A methionine in a helix of the target, an XRE family transcriptional regulator from Bacteroidales, sits amid the leucines and isoleucines that a 94-residue minibinder covers. Every structure and outcome here is computed, so the effects on binding, however believable, are unmeasured predictions.

The target sequence: MAEKKHQLTALGIAYEAVIKLGYTHSKLARLDSSINYPTLRNIRDGKKMKKATERFYLKLFFDLINKEYERRMTCGGDGAVSLLIVMKNILEAELK

The starting binder, which is the first working design: SEMLVLLEYLFENGGLSPETQRQIAGLARELRRVMEEKGMTQEQMDFAFRLLPAHLHSQRQKIKAMGLSEEEAREAGAAVIKATLRSNIGVLRQ

Here is the predicted structure of the unmutated complex.
Amino acid sequence: MAEKKHQLTALGIAYEAVIKLGYTHSKLARLDSSINYPTLRNIRDGKKMKKATERFYLKLFFDLINKEYERRMTCGGDGAVSLLIVMKNILEAELK
Amino acid sequence: SEMLVLLEYLFENGGLSPETQRQIAGLARELRRVMEEKGMTQEQMDFAFRLLPAHLHSQRQKIKAMGLSEEEAREAGAAVIKATLRSNIGVLRQ
């Protein structure tokens, strides 16, 4: 029950999407030296953090989701592309 | 309908007119129909319908911070819900 409340954030859902795309914490940490394991664990666990940190990781996850969208469009569309379109649209709104 | 239940919870289960509720229900049904037309699986649709309430919850917090009257806040919330549903229907149809 308490865990459900923490998962009702766009950052938490974007994190789940990125994990489902096959990213591990180690893969994420290799993308940028400013990414660290304690912060990724806090995101997984739904813990509060500074707004600037939230925005940084939300942008990172959005960029990964957008990259996967572009990759799938090159190979032809399907239902997974439609899910990515919805995710992309909502996360863009969150970032503004 | 699961999205409607969550939306009503987030916006305090009430205060929306029957007309507004019908509009939201109609848009939610249309969005689901478009998702099905685009070949989304039940799991994919369920995931999308989890992300929509999360976004609306974030927007509700912004609306609360605006210092609006209860009626103004309800109107702003309903507009956000409808705009979000319409926007996603539109991008899927593109």

What happens when the binder takes M40→A, F47→Y and R50→N? Its loop residue M40 rests on target G79, S82 and L83. In helix 3, F47 covers target I13, E16, A17, K20, L83 and M87, while R50 forms a salt bridge with E16. The design underperforms badly in silico and cannot be placed reliably on the target. Lost bulk, a new hydroxyl and a lost charge could each contribute.

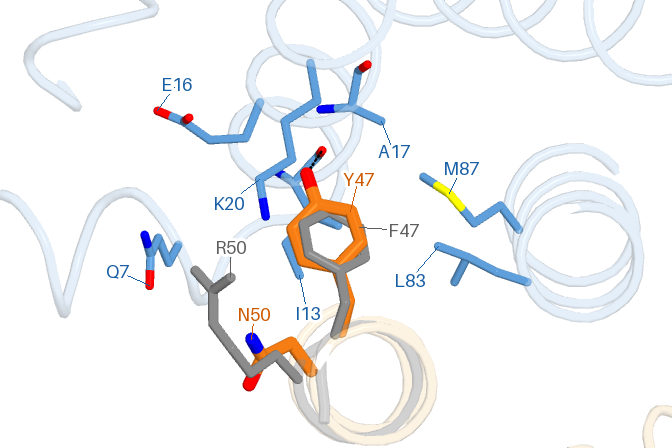
Binder F47→Y and R50→N near target I13, E16 and M87, with old side chains gray, new ones orange and target residues blue. These views use one predicted model apiece and draw its polar contacts as dashes; the text follows the consensus of the predictions, so the two can differ.

How does the binder fare with M40→L, F47→K and N88→E? M40 and F47 flank target L83, and N88, in helix 4, hydrogen-bonds to target N89. This design also underperforms by a wide margin in silico. Its position is uncertain. Burying lysine's charge among nonpolar groups is a plausible cost, though not an isolated one.

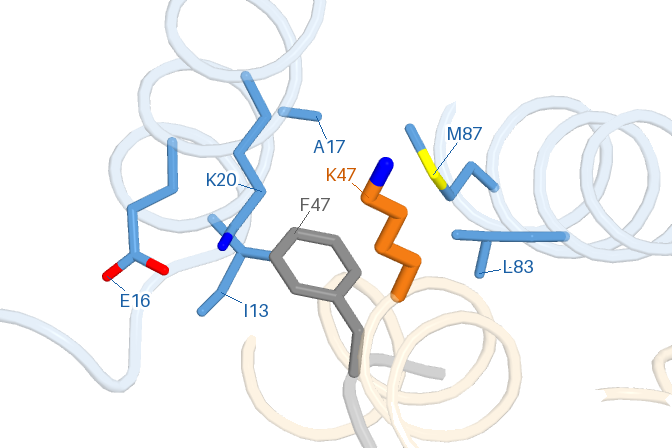
Binder F47→K, overlaid on the earlier pose, near target I13, L83 and M87.

What comes of Q44→D with F47→M? Binder Q44, in helix 3, touches target L83, as does the ring of F47. In silico the pair greatly outperforms the start and becomes the working design. D44 keeps L83, while M47 keeps E16, A17, L83 and M87 but gives up I13 and K20. Binder R50, L51 and N88 gain target I13, L91 and I90 respectively, and M40 loses G79. Flexible methionine may let its neighbors settle, but either substitution could be responsible.

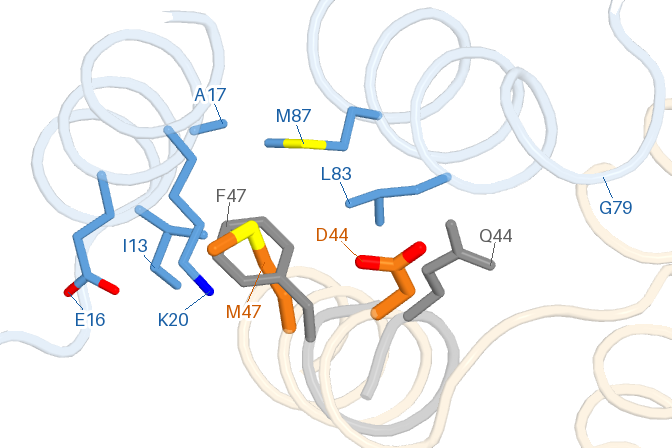
Binder Q44→D and F47→M beside target K20, L83 and M87.

And M35→Q, M40→L and S58→H together? Binder M35, in helix 2, grazes target V86, M40 lies against S82 and L83, and S58 hydrogen-bonds to E94. The design underperforms heavily in silico, with no dependable placement. Histidine may be too large for serine's spot, or branched leucine may fit the loop poorly.

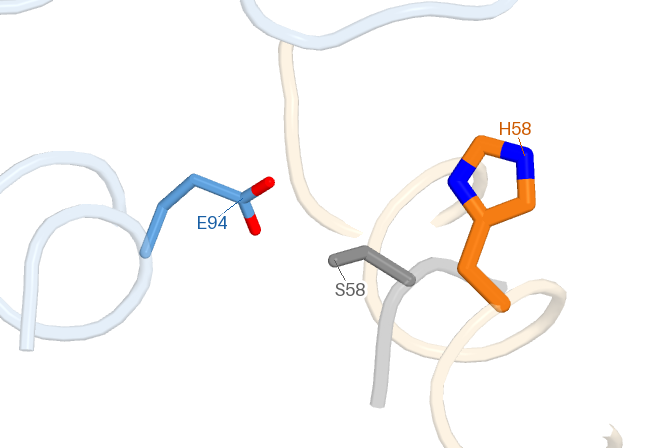
Binder S58→H, overlaid on the earlier pose, next to target E94.

What does M47→F do alone? Binder M47 currently meets target E16, A17, L83 and M87. Phenylalanine outperforms it in silico and enters the working design. The ring regains target I13, probably filling the patch better, although the contacts recently gained by R50, L51 and N88 disappear. Only D44 now differs from the start, so the earlier gain appears to belong to the aspartate.

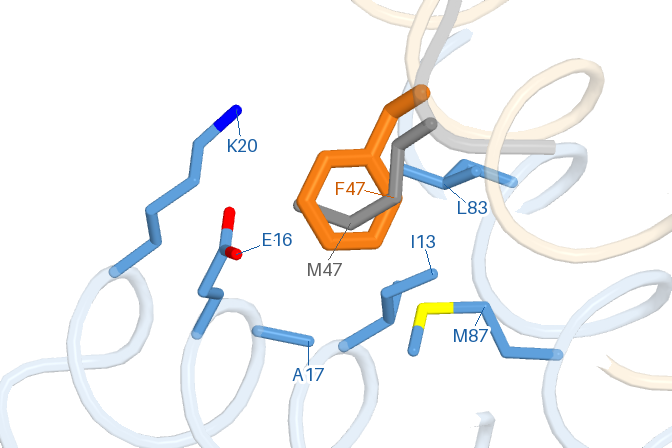
Binder M47→F among target I13, A17, L83 and M87.

Where do L4→R, Q23→E and V91→I lead? Binder L4 and Q23, in helices 1 and 2, have no lasting hold on the target, while V91, in helix 4, leans on target I85 and N89. The combination underperforms in silico. Isoleucine keeps valine's partners and the new charges find none, so contacts do not explain the decline.

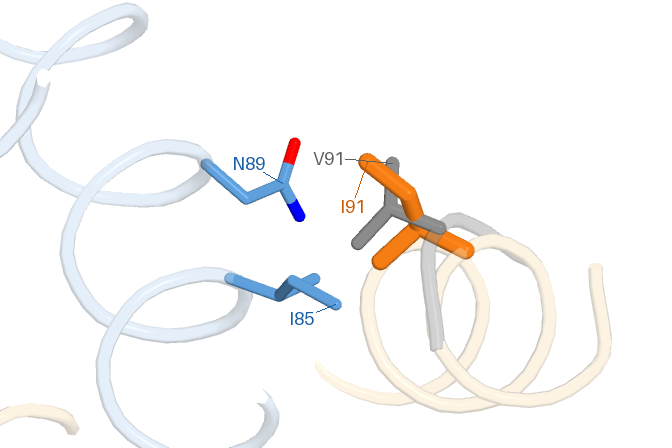
Binder V91→I against target I85 and N89.

What about D44→Q, M45→I and V91→A? Binder D44 touches target L83, M45 makes no regular contact, and V91 meets I85 and N89. In silico this design underperforms sharply. Q44 still reaches L83 and I45 stays clear, but A91 only skims its partners. Giving up the aspartate and shortening a nonpolar side chain probably both hurt.

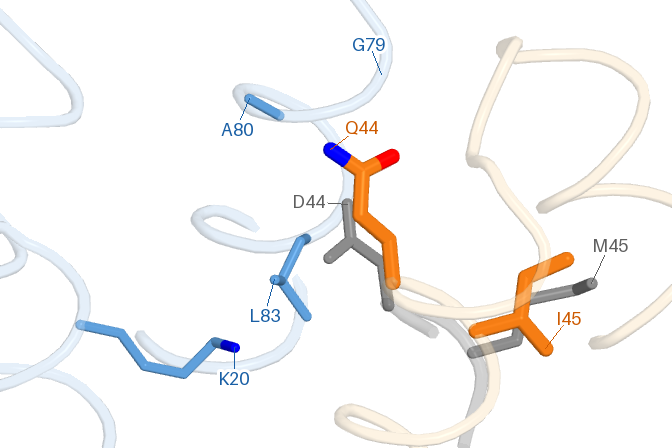
Binder D44→Q and M45→I near target K20, G79 and L83.

How do L4→E, K38→R and F47→M compare? Binder L4 is off the interface, K38 in helix 2 brushes target G79 and S82, and F47 occupies the patch around M87. They underperform the working design severely in silico. E4 stays unengaged, R38 hydrogen-bonds to target S82, and M47 gains K20 but loses I13 and M87. Binder R50 and N88 pick up target I13 and I90. The new bond may not repay the loss of the ring.

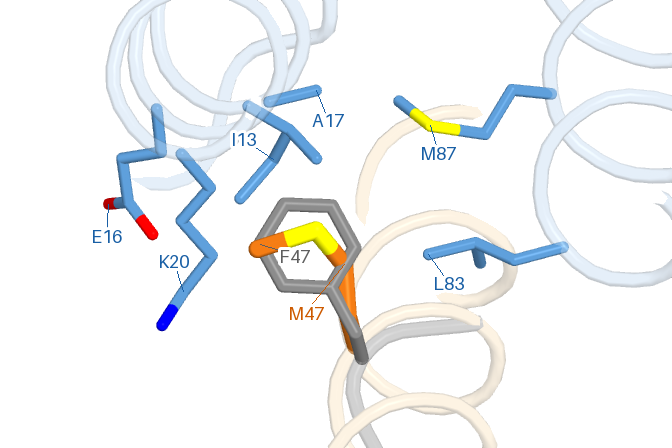
Binder F47→M near target I13, K20, L83 and M87.

What follows from E43→D, A54→I and V91→Y? In helix 3, binder E43 forms a salt bridge with target K20 and A54 sits against the loop residues L8 and T9, while V91 contacts I85 and N89. The result underperforms by far in silico. D43 loses the bridge, presumably being too short. I54 adds target I13 and Y91 keeps valine's partners, while binder M40 gains G79 and L51 loses A10. Crowding may compound the missing charge pair.

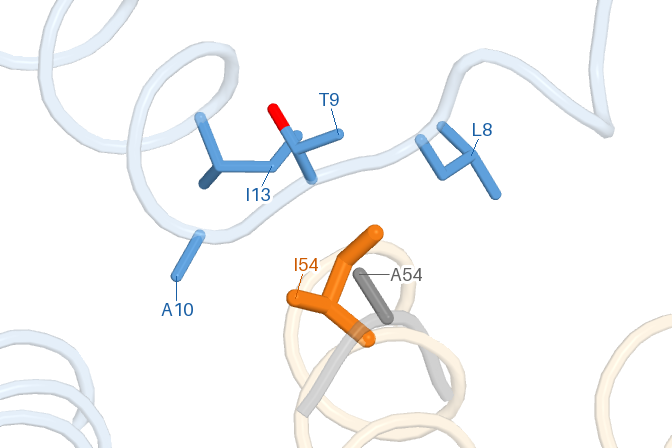
Binder A54→I beside target L8, T9, A10 and I13.

How does F47→M behave alongside V91→I? The binder's ring spans target I13 to M87, and its valine touches I85 and N89. The pair greatly underperforms in silico. I91 keeps its partners and M47 drops I13, consistent with phenylalanine's earlier advantage in this background.

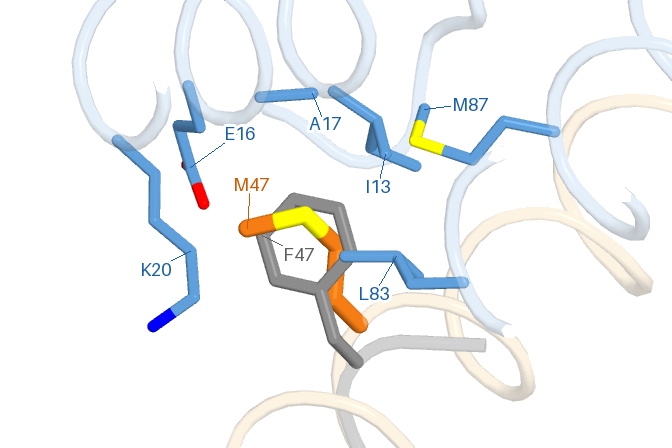
Binder F47→M facing target I13, E16, L83 and M87.

What is the effect of V91→I by itself, where the binder meets target I85 and N89? The design roughly matches the working design in silico and is not kept. Its contacts are unchanged, so the extra carbon seems tolerated. The declines in the other designs carrying it therefore probably involve the accompanying substitutions.

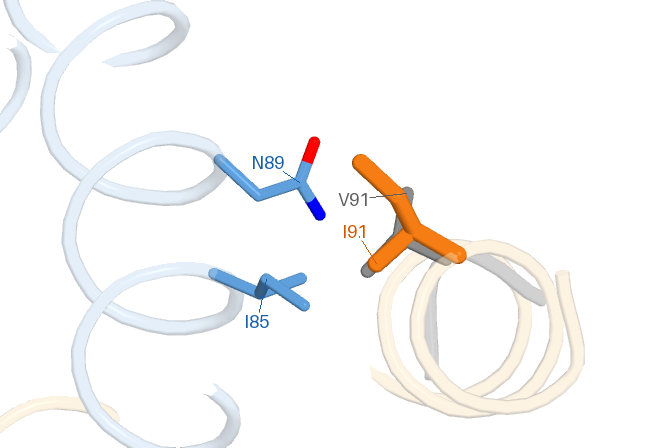
Binder V91→I beside target I85 and N89.

What if helix 3 carries E43→D, A48→Q and A54→L? Binder E43 pairs with target K20, A48 lies just within reach of L83 and V86, and A54 nestles against L8 and T9. In silico the design underperforms drastically, and no trustworthy arrangement emerges. Larger side chains at these alanines may hold the helix off the target, while aspartate probably cannot reach K20.

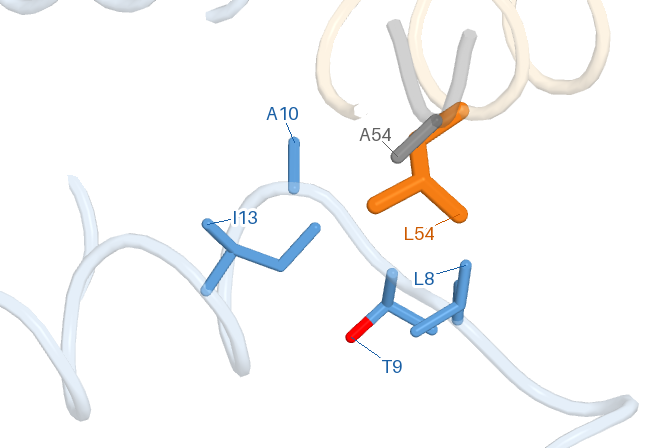
Binder A54→L, overlaid on the earlier pose, near target L8, T9 and A10.

How do E37→A, F47→M and P53→R play out? Binder E37, in helix 2, and P53, in helix 3, have no consistent partners, while F47 covers the patch around target M87. This combination outperforms in silico and becomes the working design. A37 stays clear, R53 grazes target L8, and M47 trades I13 for K20. Binder R50 and L51 add target I13 and L91. Removing a proline may regularize helix 3 enough to suit methionine, but no design separates these substitutions.

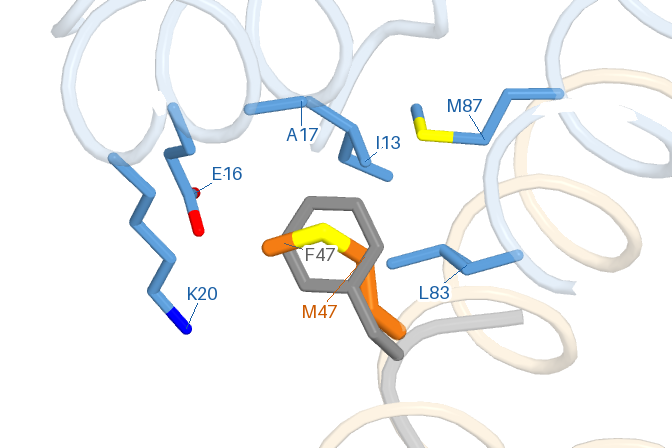
Binder F47→M among target E16, K20, L83 and M87.

What do D44→H and H55→R bring? Binder D44 touches target L83, and H55, in helix 3, lies against I90, A93 and E94, hydrogen-bonding to the last. The design underperforms steeply in silico. Yet R55 forms a salt bridge with E94, H44 adds target G79 and A80, and M40 gains G79. These contacts do not explain the result, though losing the aspartate may matter again.

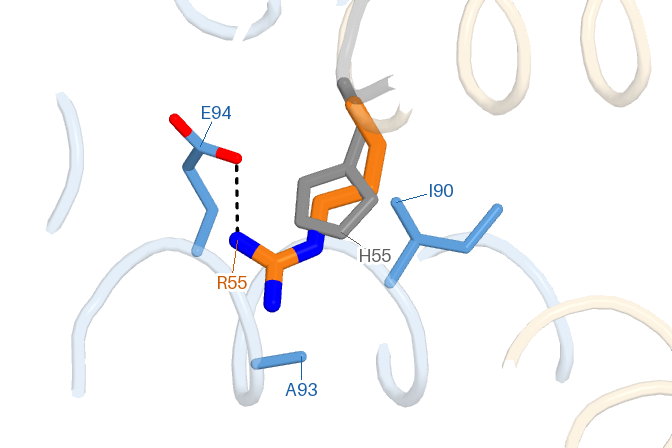
Binder H55→R beside target I90, A93 and E94.

And K38→F, R50→N and L52→V? Binder K38 skims target G79 and S82, R50 touches I13 and pairs with E16, and L52 rests on I90. Together they underperform by a large margin in silico. F38 remains marginal, V52 keeps I90, and N50 loses the salt bridge and hardly reaches I13. Binder A48 gains target V86, but M47 loses A17 and L51 loses L91. The broken charge pair is the likeliest cause.

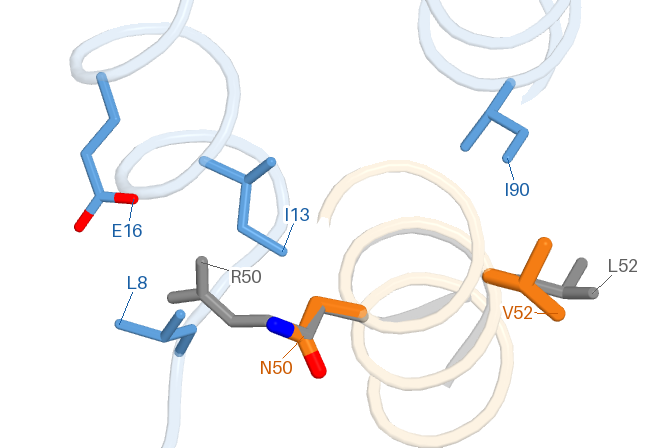
Binder R50→N and L52→V near target I13, E16 and I90.

What results from L52→I with S87→L? Binder L52 meets target I90, and S87, in helix 4, hydrogen-bonds to target N89. The design runs about level in silico and is not adopted. I52 keeps I90, and L87 lies against N89 without the bond. Binder M47, L51 and V91 lose target M87, L91 and N89 respectively. The serine's bond seems dispensable, unless the substitutions offset each other.

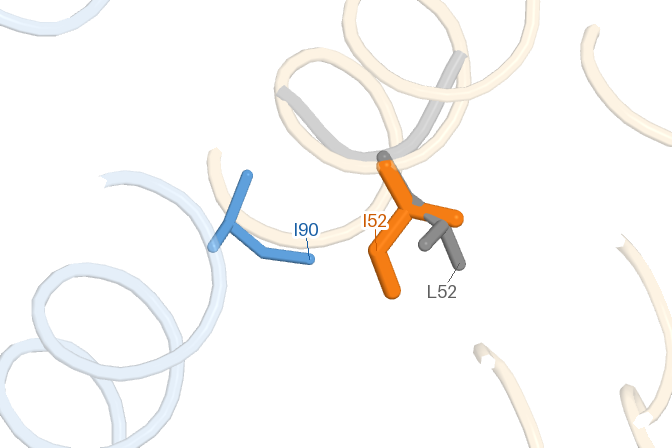
Binder L52→I against target I90.

The best design overall carries E37→A, Q44→D, F47→M and P53→R. It greatly outperforms the start in silico and has a confidently predicted interface.

Its sequence: SEMLVLLEYLFENGGLSPETQRQIAGLARELRRVMEAKGMTQEDMDMAFRLLRAHLHSQRQKIKAMGLSEEEAREAGAAVIKATLRSNIGVLRQ

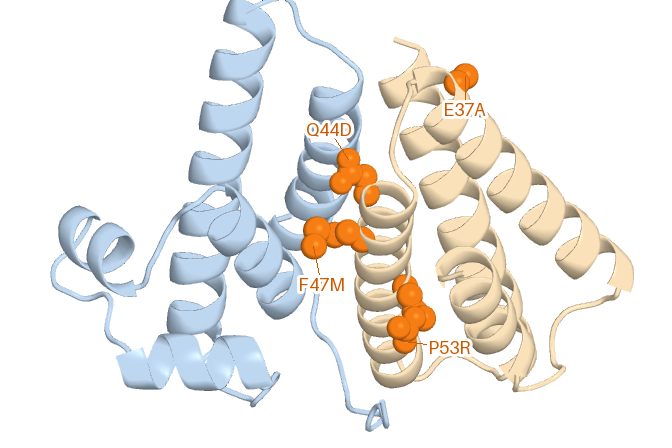
The final complex, with the target pale blue, the binder pale orange and side chains that differ from the start as orange spheres.

For this target, the predictions favor a nonpolar center on binder helix 3. Position 47 covers target A17, L83 and M87, with phenylalanine preferred in one background and methionine serving alongside A37 and R53. Binder L51 and L52 meet target I90. Around them, binder M40 covers target S82 and L83, and helix 4 supplies L92 and a valine or isoleucine at 91 against target I85.

At the rim, the predictions favor long charged side chains, with binder E43 reaching target K20 and binder R50 reaching target E16. Binder H55 and N88 hydrogen-bond to target E94 and N89. Aspartate at binder position 44 is the best-supported gain, although its contacts do not reveal why.

They disfavor shortening either salt-bridging residue, enlarging binder A54, shrinking binder V91, and placing lysine or tyrosine at 47. Each of these appears only with other substitutions, so the cautions are inferences. Extra contacts alone do not ensure better predicted binding.